# Designing a minibinder for EngB

The target is the probable GTP-binding protein EngB from Parachlamydiales.

Target sequence: MNAYAFAKARFIKTAMGPKDYPILKDDGGNLLPEVAVAGRSNVGKSSLLNHLFGSKGLVKTSSVPGKTQALNFFVIDEKLVFVDLPGYGYAQVPLSTRKLWGPMVERYLKEREPLKLILFLFDIRRMPNEDDRRFLEWVIHYQKAMILVFTKVDKISTNEKKS

Starting minibinder: MKELRWKLPGTDTEIVQNVSESGFTLAYIPGQLKPDKDFTLENKIAIVERVVEALKEMIDEDDELSEEEKKNEKKFLEIVLEEIKKNN

The two are predicted to dock like this:
């Protein structure tokens, strides 16, 4: 039996930076542990989140370019926080909006104390792009725990993995 | 089951991945899943277990996979989960 009742998920708020981050505490006054989910816009991140939460509508895909350029906070069973990080590599997003991604995400990784685990979604059919590498470098630099999640893939070439 | 160890481009960081024919899998960086005082390995495993269940649901919904492929991929994910538990 899983210690977390993922079906008891609810949306908390959207955040653009540290002043917007929610303060979520347990009954003892300790910050709830937090899991962040990252990946390219086209990697199926929303689908994974909706499966995790057992919901088809809790995590929405915006039809407006740039809507996903914010952090979306969810709480699970009042015990665990999930954060949907903004996707990257979406070609229809203006340059000014794309420039917001890097600083927003790095600041989150650096400053968000309750962040305990990162789920990084990766489409193995694609070579890592510059943003993938930059995100991974930040995770390692800030010493965050991470699990790589591979979805919707063709067979992985050994040569591609080693590059 | 076969482990593949590979290096992230431009870094000395090693990834440990169990190889599957379909590529539906999980991978980890050695030492990056170690226990945290405030968030135990058991807590992290509970999350990974839920991720595995979500991936199984996504596998079942994939119309490019045969029923046999779906069964094999879900069984493979259970093996990967057990390896993560044993090696962390």
């Amino acid at each position: 039996m899983n210690a977390y009742a993922f079906a008891k998920a609810r949306f908390i708020k959207t955040a653009m930076g540290p002043k917007d981050y929610p303060i979520l505490k347990d009954d003892g006054g300790n910050l709830l542990p937090e899991v962040a989910v990252a990946g390219r816009s086209n990697v199926g991140k929303s689908s994974l989140l909706n499966h995790l939460f057992g919901s088809k509508g809790l995590v929405k895909t915006s039809s407006v370019p740039g809507k996903t350029q914010a952090l979306n906070f969810f709480v699970i069973d009042e015990k665990l926080v999930f954060v949907d990080l903004p996707g990257y590599g979406y070609a229809q997003v203006p340059l000014s909006t794309r420039k917001l991604w890097g600083p927003m995400v790095e600041r989150y990784l650096k400053e968000r104390e309750p962040l305990k685990l990162i789920l990084f979604l990766f489409d193995i059919r694609r070579m890592p792009n510059e943003d993938d590498r930059r995100f991974l470098e930040w995770v390692i630099h800030y010493q965050k725990a991470m699990i790589l999640v591979f979805t919707k893939v063709d067979k992985i070439s050994t040569n591609e993995k080693k590059s | 089951m076969k482990e593949l160890r590979w290096k992230l481009p431009g870094t000395d960081t090693e990834i440990v991945q169990n190889v599957s024919e379909s590529g539906f899998t999980l991978a980890y960086i050695p030492g990056q899943l170690k226990p945290d005082k405030d968030f135990t390995l058991e807590n992290k495993i509970a999350i990974v277990e839920r991720v595995v269940e979500a991936l199984k649901e996504m596998i079942d919904e994939d119309d490019e996979l045969s029923e046999e492929e779906k069964k094999n991929e879900k069984k493979f994910l259970e093996i990967v989960l057990e390896e993560i538990k044993k090696n962390n």

All structures and binding effects described here are computed predictions, not measurements.

## The binder's third strand and first helix

What happens when T13D, F24P and L55G enter the starting design? Binder T13, in a loop, touches target I140; F24, in the third strand, meets target T151 and K152; and L55, in the first helix, rests against target V149.

Prediction: The variant is a poorer predicted binder and is set aside. D13 and G55 hold no steady target contact, and P24 only grazes target F150 and T151. Lost hydrophobic packing and proline's poor fit in strands could both contribute.

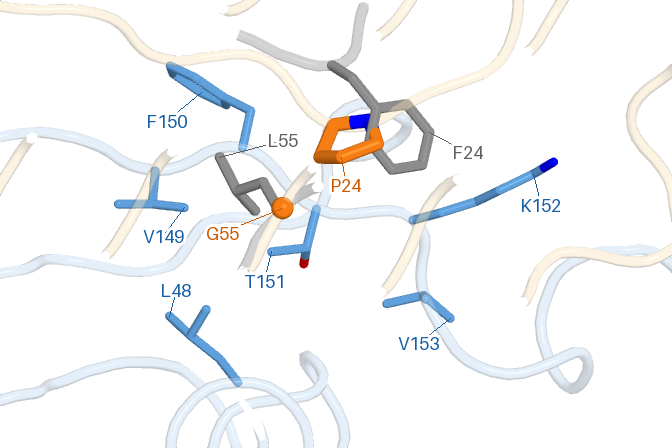
F24P and L55G near target V149, T151 and K152, with old side chains gray, new ones orange and target residues blue. Each close-up shows one of several predicted models, with close polar atoms joined by dashes; the description keeps to bonds found in a majority of the models.

How does the first helix respond to I47W, V51L and A54S? Binder I47 sits among target Y4, V35, L80 and L117; V51 meets target L52, L119 and V149; and A54 touches target H51 and L52.

Prediction: By the model, this variant is far less likely to bind, so the starting design stays. W47 reaches target F6, L52, F82 and L119 but leaves Y4 and L80. L51 gives up target L119 and V149, and S54 loses target H51. The larger side chains may prevent the helix from seating properly, though no substitution is tested alone.

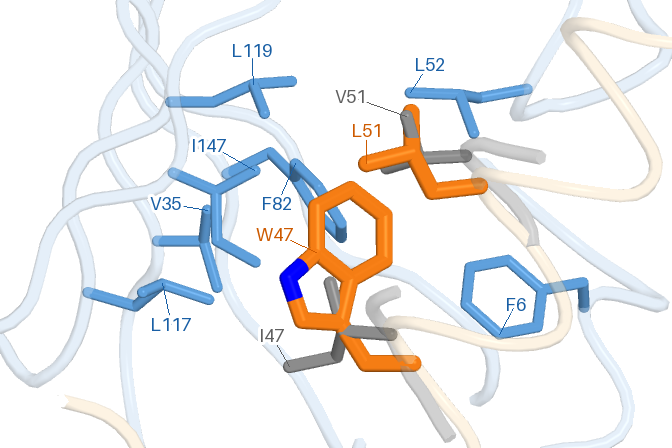
I47W and V51L beside target V35, L52, F82, L117 and L119.

What about A46E, M58E and E61D, on the same helix? Binder A46 touches target Y4 and hydrogen-bonds through its backbone to target N2. M58 lies against target L48 and H51, and E61 hydrogen-bonds to that histidine.

Prediction: The result is a poorer predicted binder and is dropped. E46 gains hydrogen bonds to the backbone of target A3 and Y4, but E58 loses target L48, and the shorter D61 hardly reaches target H51. The losses around the histidine may outweigh the new bonds.

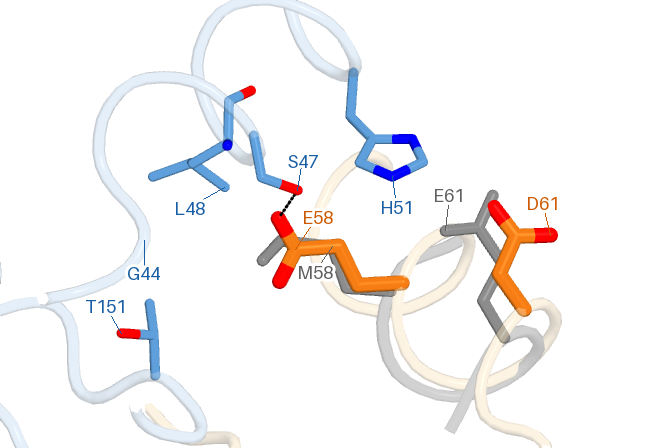
M58E and E61D near target L48 and H51.

## The strand beside target F150

What does T25N do alone? Binder T25 touches target F150 and shares a backbone hydrogen bond with it.

Prediction: The variant is about as likely to bind, by the model, and is not adopted. N25 keeps both interactions, as is reasonable for a bond that does not use the side chain.

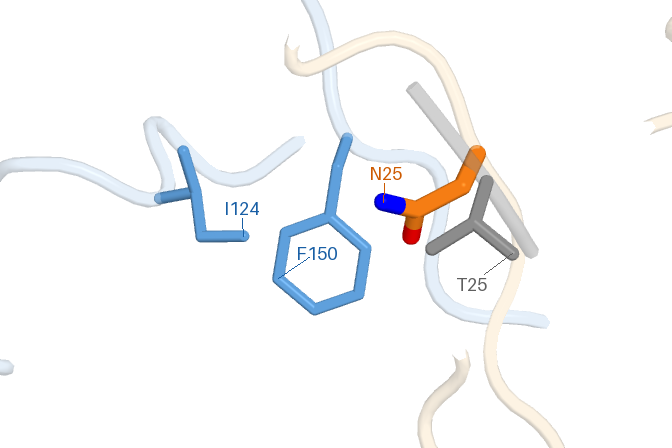
T25N beside target I124 and F150.

And F24I, one position earlier? The binder's phenylalanine rests against target T151 and K152.

Prediction: This is a better predicted binder and becomes the best design so far. I24 makes only light contact with target I124, F150, T151 and K152, so the contacts do not explain the gain. Isoleucine branches close to the backbone and favors strands, which may steady this segment.

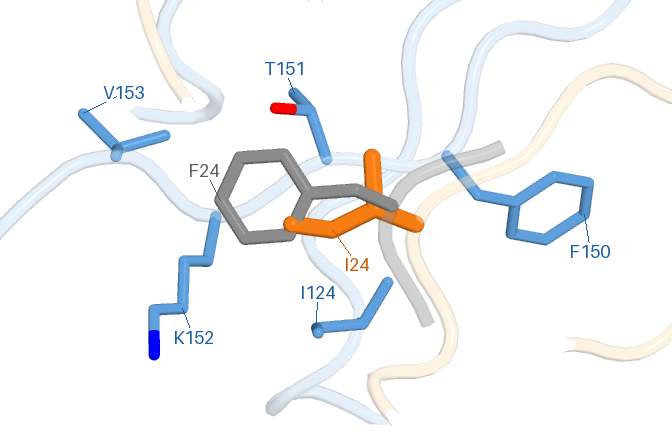
F24I near target I124, F150, T151 and K152.

## Loops, strands and helix contacts

With I24 in place, what follows from Q32W, E61L and I84L? Binder Q32, in a loop, hydrogen-bonds to the backbone of target M146, and E61 to target H51. I84, in the second helix, brushes target I147.

Prediction: The model makes this variant less likely to bind, and it is discarded. W32 leans against target M146 without the hydrogen bond, L61 only skims target H51, and L84 has no lasting target contact. Trading polar bonds for hydrophobic surface may be the cost, but the effects cannot be separated.

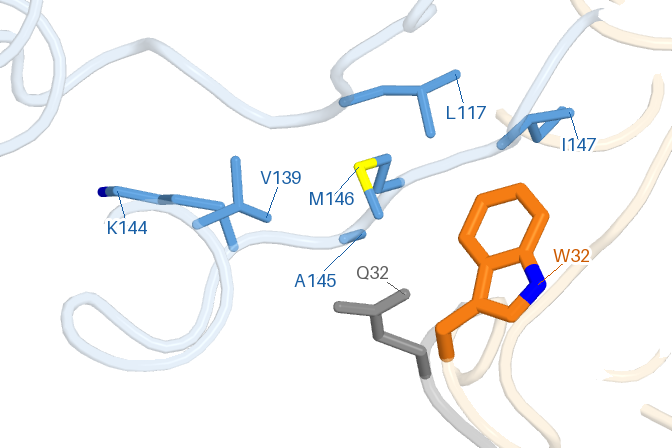
Q32W near target A145, M146 and I147.

How does the design fare with the smaller residues of A27G, Q32S and N43G? Binder A27, in the third strand, touches target F150 and forms a backbone hydrogen bond with target L148. Q32 bonds to target M146, and N43, in the first helix, grazes target Y4.

Prediction: It is a comparable predicted binder, so the F24I design stays. G27 keeps the backbone bond but loses target F150, S32 sits lightly against target A145 and M146, and G43 still grazes target Y4. The Q32 hydrogen bond appears dispensable in this combination.

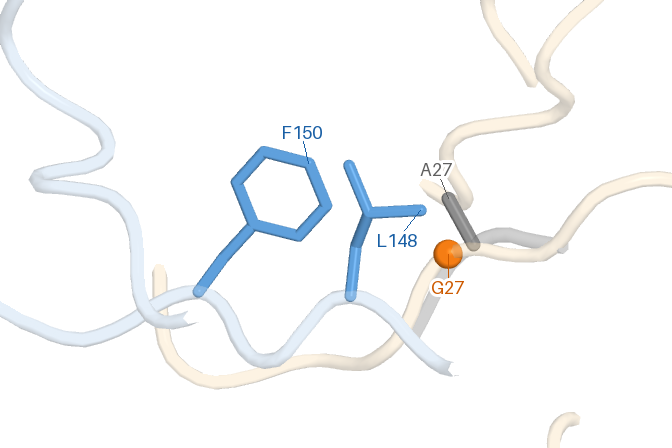
A27G beside target L148 and F150.

What is the effect of L4I? Binder L4, in the first strand, has no steady contact with the target.

Prediction: The likelihood of binding is essentially unchanged, by the model, and L4 is retained. I4 also stays off the target, so a conservative substitution here probably matters little.

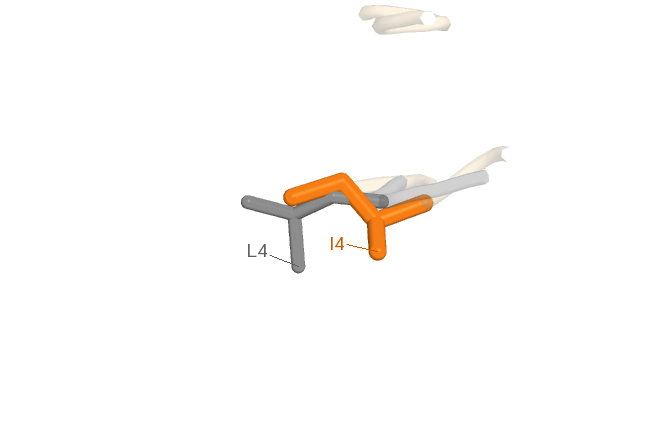
L4I, with no target residue close enough to be drawn.

What comes of D36S, F39E and E57S together? In the loop before the first helix, binder D36 touches target K116, and F39 nestles among target P33, L80 and K116. E57, in the helix, lies against target H51.

Prediction: This variant is a much poorer predicted binder and is rejected. S36 and E39 make just faint contact with target K116, while S57 still meets target H51. Binder A46 and I47 also lose target Y4, and R50 loses its bond to the target H51 backbone. Replacing a hydrophobic ring with a charge may loosen both loop and helix, although F39E is not isolated.

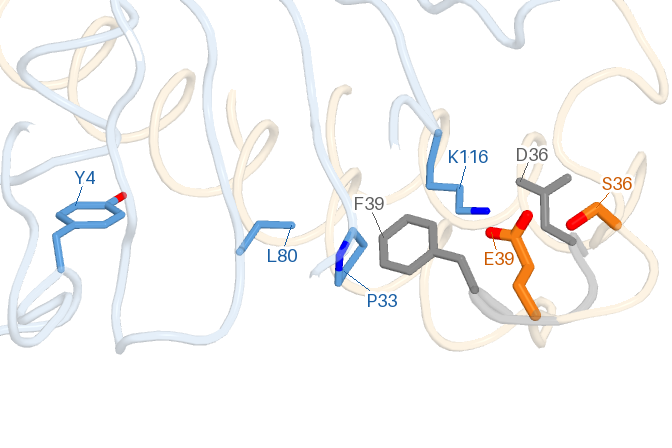
F39E and D36S near target P33, L80 and K116.

What does A27G do by itself? Binder A27 supplies the backbone bond to target L148 and a contact with target F150.

Prediction: By the model, the variant is neither more nor less likely to bind, and it is not kept. The bond survives while the contact with target F150 disappears, suggesting that the backbone matters more here than the methyl group.

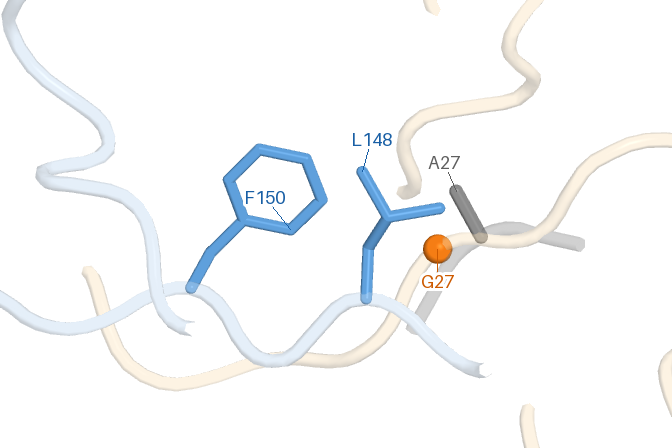
A27G next to target L148 and F150.

How does T25N behave now that its neighbor is I24? Binder T25 still touches target F150 and pairs with its backbone.

Prediction: This time the variant is a poorer predicted binder, so T25 stays. N25 preserves both interactions, but binder L26 loses target I147 and binder E64 loses a salt bridge to target K152. Asparagine favors strands less than threonine does. Since the substitution was neutral beside F24, any such penalty seems to depend on context.

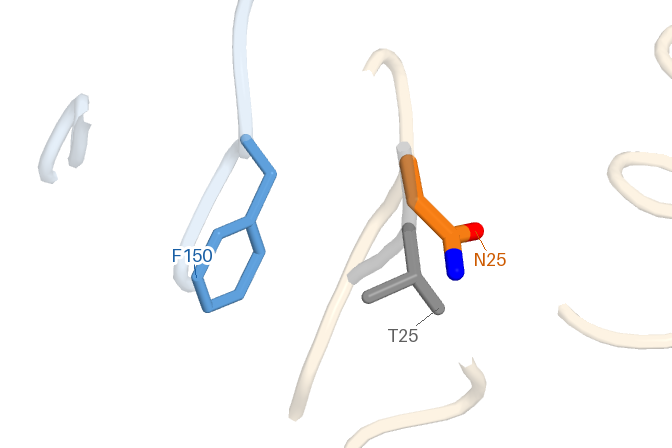
T25N beside target F150.

## The first helix and the segments before it

What do R50L, V51Y and M58Q do to the helix face? Binder R50 lies against target F6 and L52 and hydrogen-bonds to the backbone of target H51 and L52. V51 meets target L52, L119 and V149, and M58 meets target L48 and H51.

Prediction: The variant is much less likely to bind, by the model, and is abandoned. L50 retains only target F6 and cannot make arginine's side-chain bonds. Y51 touches target L48 and V149 but loses L52 and L119, and Q58 merely brushes target S47 and H51. As with V51L, a larger residue at 51 may fit badly, though the accompanying substitutions could be responsible.

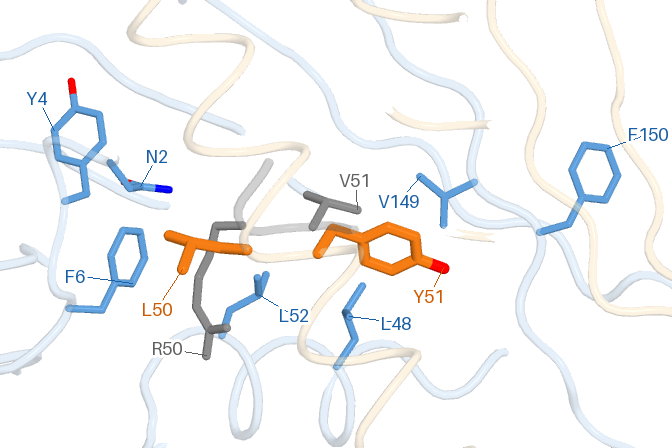
R50L and V51Y near target F6, L48, L52 and V149.

What if E21P accompanies A27G and Q32S? Binder E21, in the loop before the third strand, has no steady target contact. A27 meets target L148 and F150, and Q32 bonds to target M146.

Prediction: The combination is a better predicted binder and becomes the best design so far. P21 stays off the target, G27 keeps its backbone bond, and S32 grazes target A145 and M146. Elsewhere, binder L8 gains target R133 and E137, and binder K44 gains target A145. A27G and Q32S were neutral alongside N43G, so proline may help by stiffening the loop, but E21P is never tested alone.

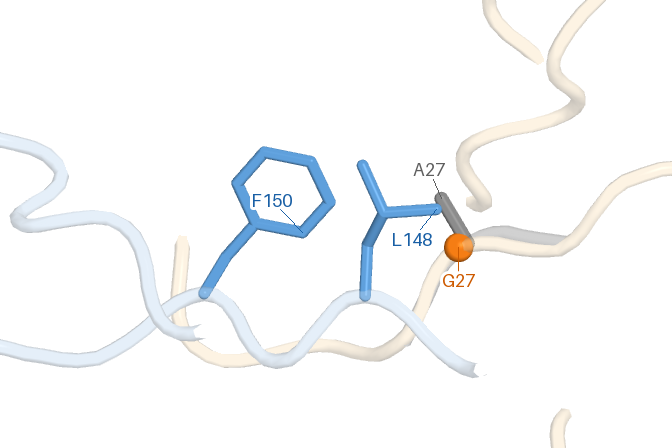
A27G alongside target L148 and F150.

On this design, what does removing a charge with D36N do? Binder D36 rests against target K116.

Prediction: The variant is an equivalent predicted binder and is not carried forward. N36 only skims the lysine, suggesting that the negative charge contributes little here.

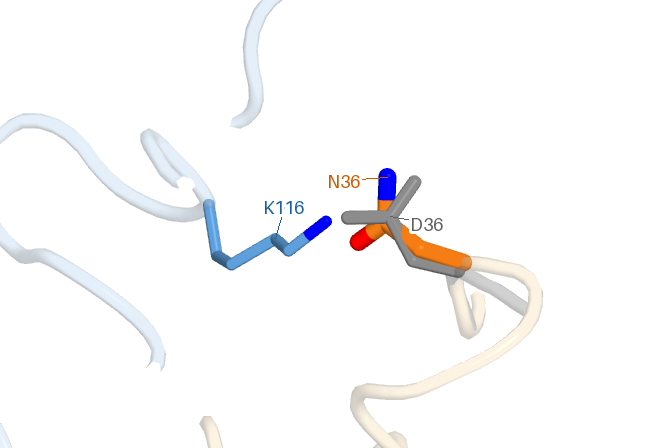
D36N near target K116.

How does F39I compare? The ring of binder F39 contacts target P33, L80 and K116.

Prediction: The model finds it about equally likely to bind, so F39 remains. I39 keeps target P33 and K116 but loses L80, while binder D38 gains a salt bridge to target K116. A smaller hydrophobic side chain seems adequate, perhaps helped by that bridge.

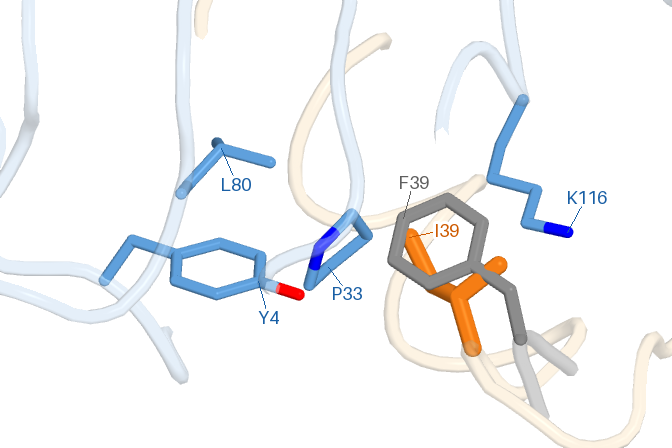
F39I near target P33, L80 and K116.

## What the target wants from a binder

The best design overall carries E21P, F24I, A27G and Q32S. It is a far better predicted binder than the start, with a confidently modelled interface.

Final minibinder: MKELRWKLPGTDTEIVQNVSPSGITLGYIPGSLKPDKDFTLENKIAIVERVVEALKEMIDEDDELSEEEKKNEKKFLEIVLEEIKKNN

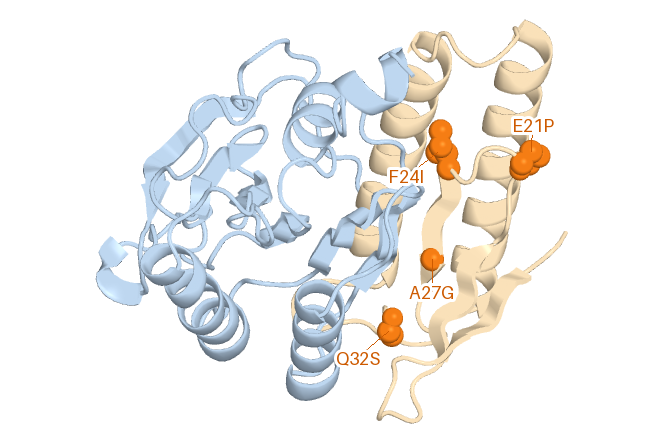
The final complex, with the target pale blue, the binder pale orange and side chains that differ from the start as orange spheres.

The predictions favor a binder strand whose positions 25 and 27 pair with the backbone of target F150 and L148. Isoleucine is preferred to phenylalanine at 24, threonine is the safer choice at 25, and alanine or glycine serves at 27. Proline in the loop at 21 may help, while proline within the strand appears only in a poorer predicted binder.

Along the helix, they favor hydrophobic side chains of the original sizes: binder I47, V51, A54, L55 and M58 against the surface that includes target V35, L48, L52, L117, L119 and V149. Binder R50 and E61 add hydrogen bonds around target H51. In the loop, position 39 suits phenylalanine or isoleucine beside target P33 and K116.

The changes to avoid, judging from combined substitutions, are added bulk at binder 47 and 51, charge at 39, lost hydrophobic contact at 55 and 58, and removal of the hydrogen bonds made by R50 and E61.